Client: The target is a polymerase nucleotidyl transferase domain-containing protein from Actinomycetes.

Target sequence: MADKVTIDTKALAEACARFGVARLRVFGSVLTDHFDPYTSDIDFLVDFQAGRNDRFADFFGLQDELTRIFGRKIDLVVAESVKNPYFKSSVLRGAEDVYAA

Starting minibinder sequence: SAEIKRLLDEANRLLGEAVAEAGKPDPAPTAGEAMQYIKNLLDRIDRLIKADPNASDKSRIKFGRYQSIYDHTQAKYEAYLVRKAANN

Predicted starting complex, target first:
């Protein structure tokens, strides 16, 4: 990932801490030669910490901050929502950590 | 497929606004109309996904999540309306 996109790691860690992120990974095209650094969205996979008061506000708050930090459209997927075993296996096998609490 | 992605992006934006609005102590009077519009949008996306055997797993996951967010937000707004009516 770092080879294709510049990351403000301090801003990323602050956003993840603010919205109670346990783990944030990237997956999809950003990890491939098909990623277009000018037009491609970045796919993120998030695990939130337990005990959050407003999980949906956390979701949109994190999404807004990631959009600001990366300066482009991002797709945010909650890891718990991934139910299809073939898609889950594919995503998890290739995903790269960018934050862990 | 492109239409599903576009409508999912619209649903994402509108749900973000709706979650923020429902979090206020006194949501705007137009919040009900906004929620009805989102419901109609989600119903349309559901029909498009069901009609497209090639709809991606990512699109199905996003739709399921947006439906869950809508259900929660609508329930929160309805609870507000009950409290408002009881205080009049």
């Amino acid at each position: 990932m770092a080879d294709k996109v510049t990351i403000d790691t301090k801003a990323l860690a602050e956003a993840c801490a603010r919205f109670g992120v346990a783990r944030l990974r990237v997956f999809g095209s950003v990890l491939t030669d098909h990623f277009d650094p000018y037009t491609s969205d970045i796919d993120f996979l998030v695990d939130f910490q337990a005990g959050r008061n407003d999980r949906f506000a956390d979701f949109f708050g994190l999404q807004d901050e990631l959009t600001r930090i990366f300066g482009r459209k991002i797709d945010l997927v909650v890891a718990e929502s991934v139910k299809n075993p073939y898609f889950k296996s594919s995503v998890l096998r290739g995903a790269e950590d960018v934050y862990a609490a | 497929s492109a239409e599903i992605k576009r409508l999912l992006d619209e649903a994402n934006r509108l749900l973000g606004e709706a979650v923020a609005e429902a979090g206020k102590p006194d949501p705007a009077p137009t919040a009900g109309e906004a929620m009805q519009y989102i419901k109609n949008l989600l119903d349309r996306i559901d029909r498009l996904i069901k009609a497209d055997p090639n709809a991606s797993d990512k699109s199905r996951i996003k739709f399921g999540r947006y439906q869950s967010i809508y259900d929660h937000t609508q329930a929160k707004y309805e609870a507000y309306l009950v409290r408002k009516a009881a205080n009049n």

Consultant: All structures and effects on binding here are computed estimates, untested by experiment.

Client: The first mutant is G16Y, in binder helix 1, where the glycine only grazes target F60. Would you tag its prediction as better, worse or a tie?

Consultant: A tie, so the starting design remains the running best. The tyrosine lies against target F60 and D64, but binder L15 loses its contact with F60. The gain and the loss may cancel.

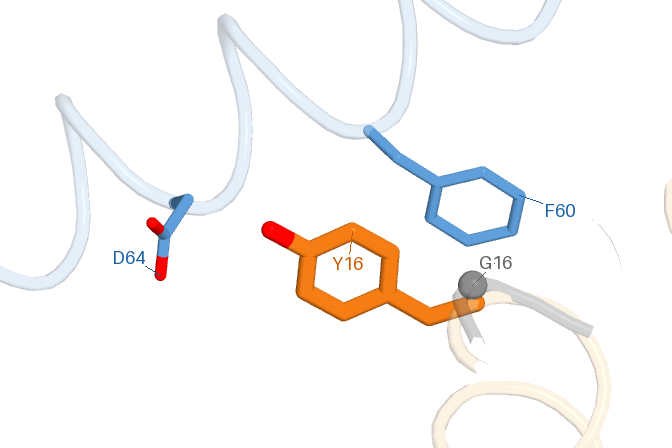
G16Y beside target F60 and D64, with the old residue in gray, the new one in orange and target residues in blue. The close-ups each come from a single predicted structure, whose polar contacts are dashed; the text follows the consensus of the predictions, so the two can differ.

Client: In binder helix 3, D57 rests on target F87. Should D57E bind worse than the running best?

Consultant: No, it is predicted to bind better, and it becomes the running best. The glutamate keeps target F87 and also meets N84, in a target loop. The charge is unchanged, so the extra reach is the likely benefit.

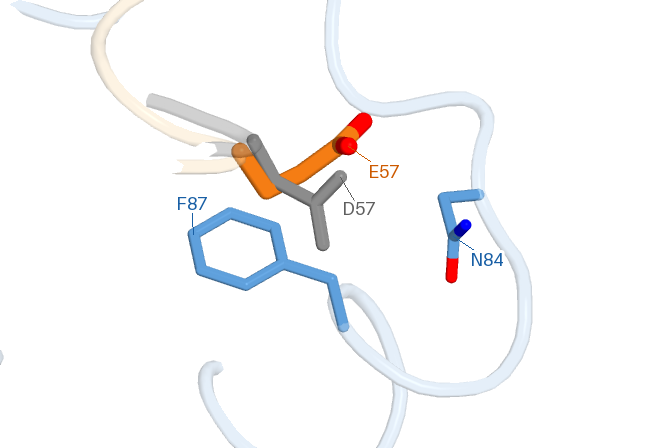
D57E with target N84 and F87.

Client: Binder S68, also in helix 3, just brushes target F56. Is S68L deleterious to binding?

Consultant: No, it is predicted to be advantageous, and it joins D57E in the running best. The leucine settles against target F56, and binder V19 picks up contact with that ring too. A larger, nonpolar side chain probably covers the aromatic surface better than a small, polar serine.

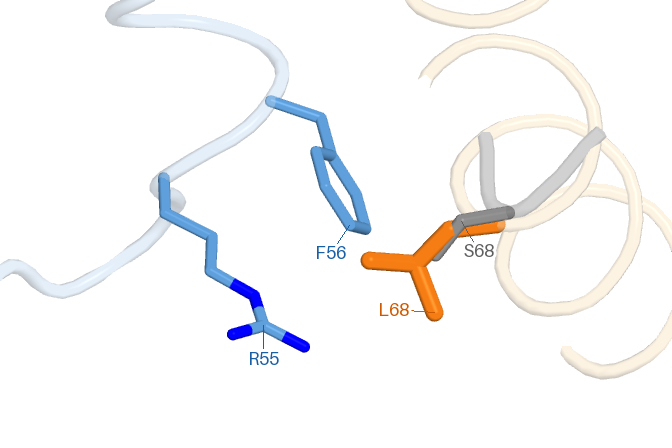
S68L with target R55 and F56.

Client: I'm deciding whether to order E57R, which replaces the binder glutamate lying against target N84 and F87. Does it bind better or worse than the running best?

Consultant: Far worse; predicted binding drops sharply, so E57 stays. The arginine still touches target F87 but loses N84. Length alone is evidently not enough. The site may prefer a negative charge, although no specific charge clash appears among the contacts.

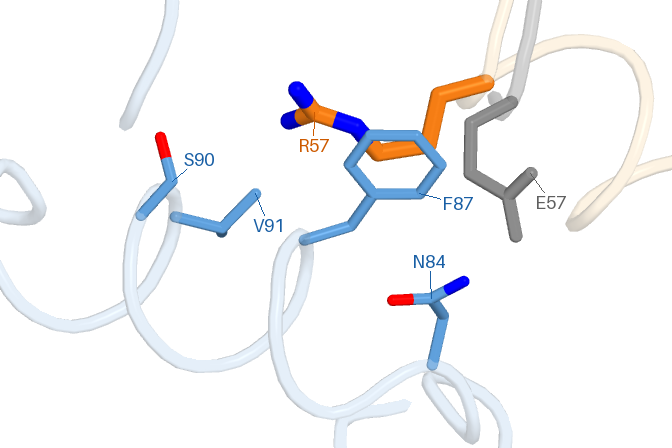
E57R with target N84, F87, S90 and V91.

Client: Binder I61, in helix 3, nestles among target S81, V82 and F87. What happens to binding if we go with I61F?

Consultant: It is predicted to get much weaker, and we keep I61. The phenylalanine touches target V77 and V82, giving up S81 and F87. The rigid ring is probably too bulky to sit where the isoleucine does, even though both are hydrophobic.

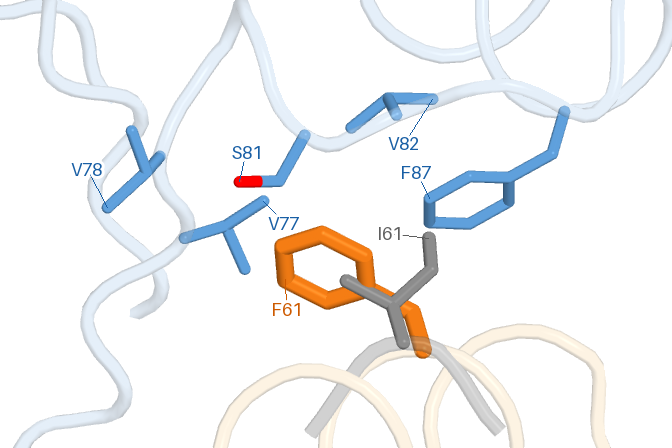
I61F with target V77, V78, S81, V82 and F87.

Client: Binder I69, in helix 3, sits against target F56 and F60. How would you tag I69E: better, worse or tie?

Consultant: Worse by a wide margin in the prediction, so I69 stays. The mutant cannot be placed reliably on the target, which leaves its contacts unknown. Presumably it is costly to strip water from a carboxylate and bury it among aromatic rings.

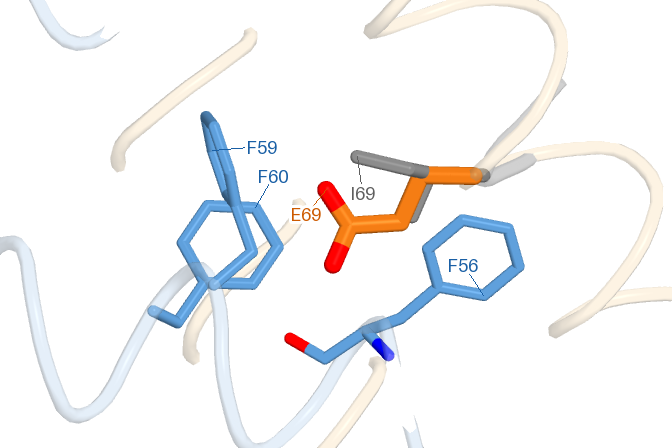
I69E laid onto the earlier design's pose, with target F56, F59 and F60.

Client: Back in binder helix 1, G16I replaces the glycine that skims target F60. We are choosing designs to keep, so should this mutant bind worse than the running best?

Consultant: Yes, it is expected to bind far worse, and G16 remains. The isoleucine contacts target F60, and binder R65 gains target F59. However, binder V19 loses target F56, and binder K76 loses its salt bridge to target D54. Since tyrosine is tolerated, size alone cannot be the cause; branching close to the backbone may shift how the binder sits.

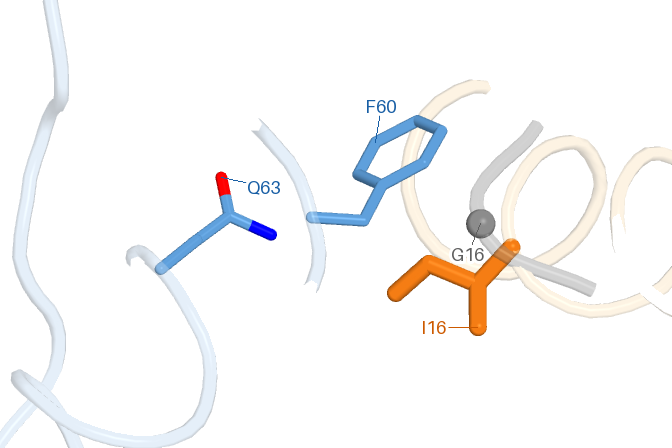
G16I with target F60 and Q63.

Client: Binder R65, in helix 3, leans on target V78 and hydrogen-bonds to target S81. Is R65M deleterious?

Consultant: No, the predictions find it advantageous, and it enters the running best alongside D57E and S68L. The methionine fits against target F59, V77 and S81. This patch is largely nonpolar, so a flexible, uncharged side chain probably gains more than the lost hydrogen bond is worth.

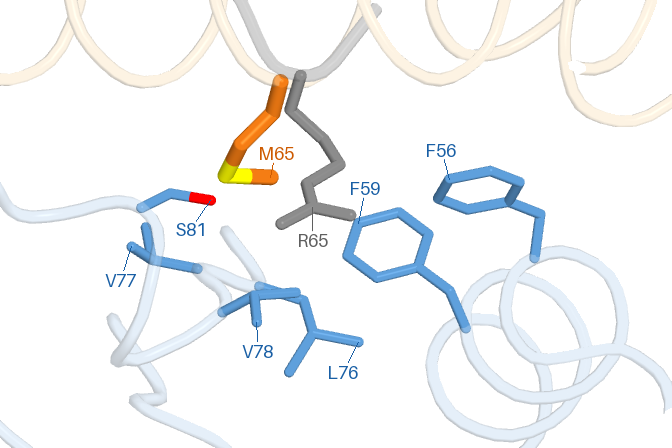
R65M with target F56, F59, L76, V77, V78 and S81.

Client: I might order H72E, replacing a histidine in binder helix 3 that touches target F56. Does it bind better or worse than the running best?

Consultant: Neither; predicted binding is about the same, and H72 is kept. The glutamate holds on to target F56 and adds a salt bridge with target R55. That pairing may only repay the cost of drawing both charges away from water.

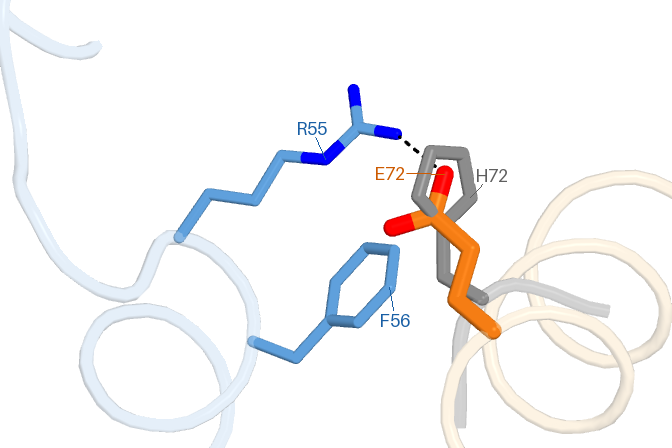
H72E with target R55 and F56.

Client: Binder N12, in helix 1, hydrogen-bonds to target Q63. What happens with N12D?

Consultant: Modelled binding gets weaker, so N12 stays. The aspartate still hydrogen-bonds to target Q63, while binder L68 gains target E80 and binder I61 loses target S81. These shifts do not clearly explain the drop. With the shape nearly unchanged, the new charge is the likely burden.

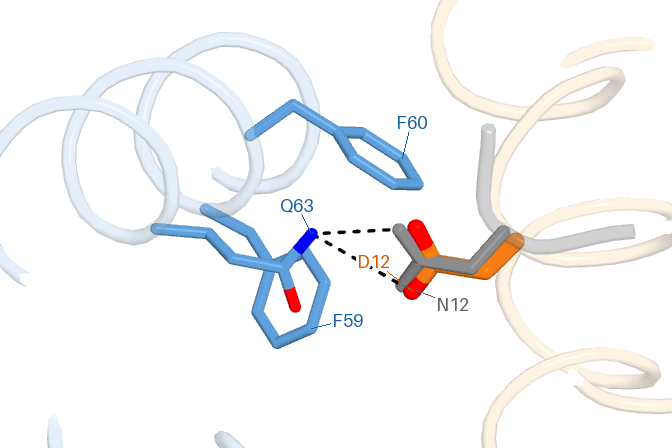
N12D with target F59, F60 and Q63.

Client: I61T replaces the binder isoleucine that contacts target S81, V82 and F87. Better, worse or tie?

Consultant: A predicted tie, leaving I61 in the running best. The threonine keeps target S81 and V82, and binder K58 now rests on target F87, perhaps compensating. Taken with I61F, this suggests that a compact, branched shape matters more here than being wholly nonpolar.

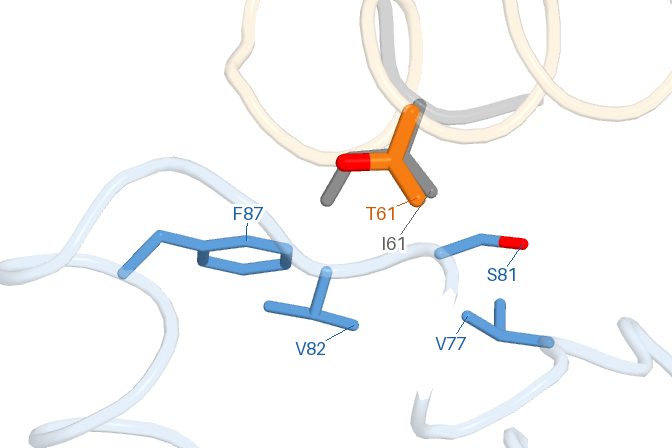
I61T with target V77, S81, V82 and F87.

Client: Binder K76, in helix 3, forms a salt bridge with target D54. Should K76Y bind worse than the running best?

Consultant: No, it is expected to bind about as well, and K76 remains. The tyrosine makes no lasting contact with the target. Losing the salt bridge at no clear cost suggests that it contributes little.

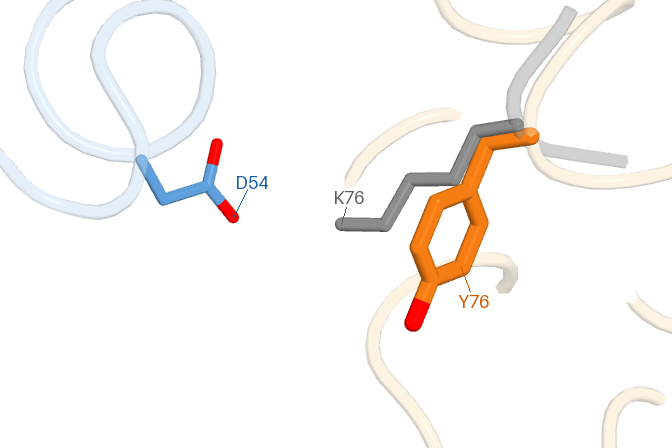
K76Y with target D54.

Client: Binder L15, in helix 1, lies against target F60. Is the L15K replacement deleterious?

Consultant: Yes, strongly deleterious in the prediction, so we keep L15. No trustworthy bound arrangement emerges for this mutant. As with I69E, the likely trouble is a charged group taking the place of nonpolar cover for target F60.

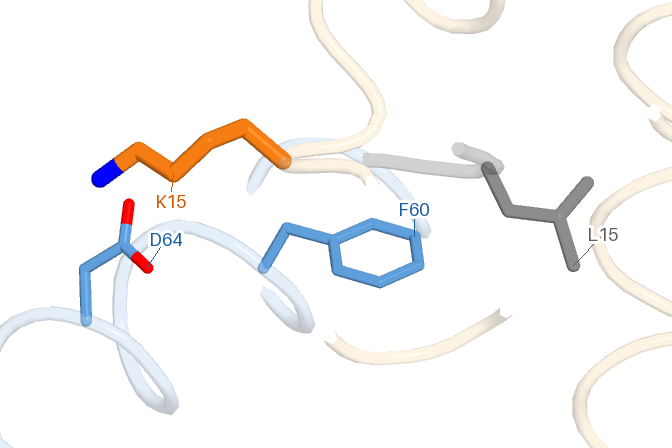
L15K laid onto the earlier design's pose, with target F60 and D64.

Client: Binder G23, in helix 1, has no consistent contact with the target. If I order G23A, should I expect better or worse binding?

Consultant: Neither; computed binding is about the same, and G23 stays. The alanine does not engage the target either. Alanine generally favors a helix more than glycine does, but no benefit shows here.

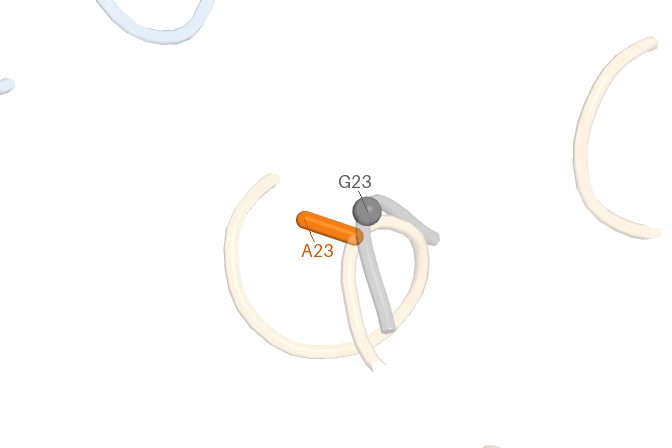
G23A, with no target residue near enough to be drawn.

Client: What happens if we go with N12K, replacing the binder asparagine that hydrogen-bonds to target Q63?

Consultant: Predicted binding gets much weaker, and N12 is retained. The hydrogen bond disappears, and the lysine makes only glancing contact with target F60, Q63, I74 and D75, forming no salt bridge. Together with N12D, this suggests that the site suits a short, neutral, polar side chain.

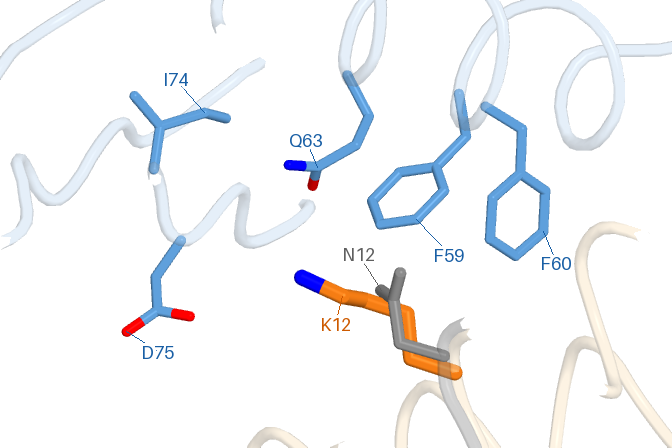
N12K with target F59, F60, Q63, I74 and D75.

Client: Binder M65 sits against target F59, V77 and S81. Which tag does M65F get: better, worse or tie?

Consultant: A tie in the prediction, so M65 stays. The phenylalanine keeps target F59 and trades V77 and S81 for F56 and V78, while binder I69 loses target F59. The site seems to accept different hydrophobic shapes about equally.

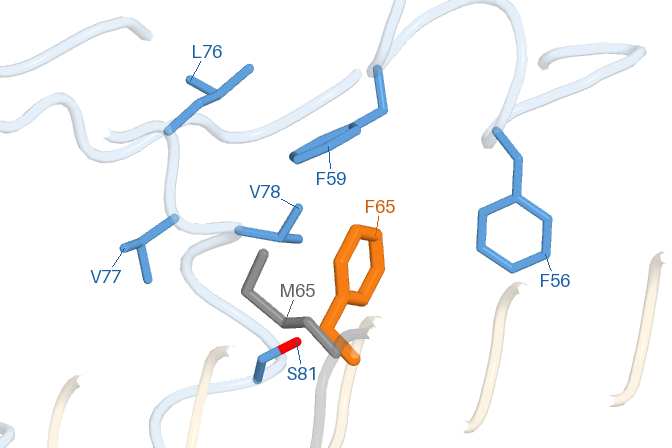
M65F with target F56, F59, L76, V77, V78 and S81.

Client: Which design ranks best overall?

Consultant: The one carrying D57E, R65M and S68L. It is predicted to bind far better than the start, and its interface is modelled with confidence.

Its sequence is: SAEIKRLLDEANRLLGEAVAEAGKPDPAPTAGEAMQYIKNLLDRIDRLIKADPNASEKSRIKFGMYQLIYDHTQAKYEAYLVRKAANN

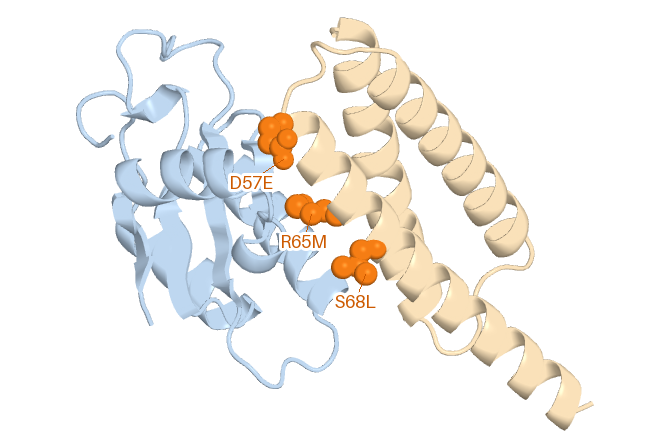
The whole final complex, with the target in pale blue, the binder in pale orange and the side chains that differ from the start as orange spheres.

Client: So what does this target want from a binder?

Consultant: The predictions favor nonpolar cover for the target's helical patch of F56, F59 and F60. Binder L15 and V19 supply it from helix 1, and M65, L68 and I69 from helix 3. Methionine or phenylalanine serves at binder position 65, and leucine outranks serine at 68.

Around that core, they favor a compact, branched residue at binder position 61, against target S81 and V82; glutamate at binder 57, reaching target N84 and F87; and neutral asparagine at binder 12, bonded to target Q63. Binder D9 pairs with target K73, binder K58 with target D43 and D75, and binder K62 with target D75, though no mutant tests these salt bridges directly. Adding one at binder 72 or removing one at 76 makes little predicted difference.

On the binder, the predictions argue against lysine at 15, glutamate at 69, aspartate or lysine at 12, arginine at 57, phenylalanine at 61 and isoleucine at 16. They favor keeping charge off the center of the aromatic patch and choosing hydrophobic side chains whose shape fits each site.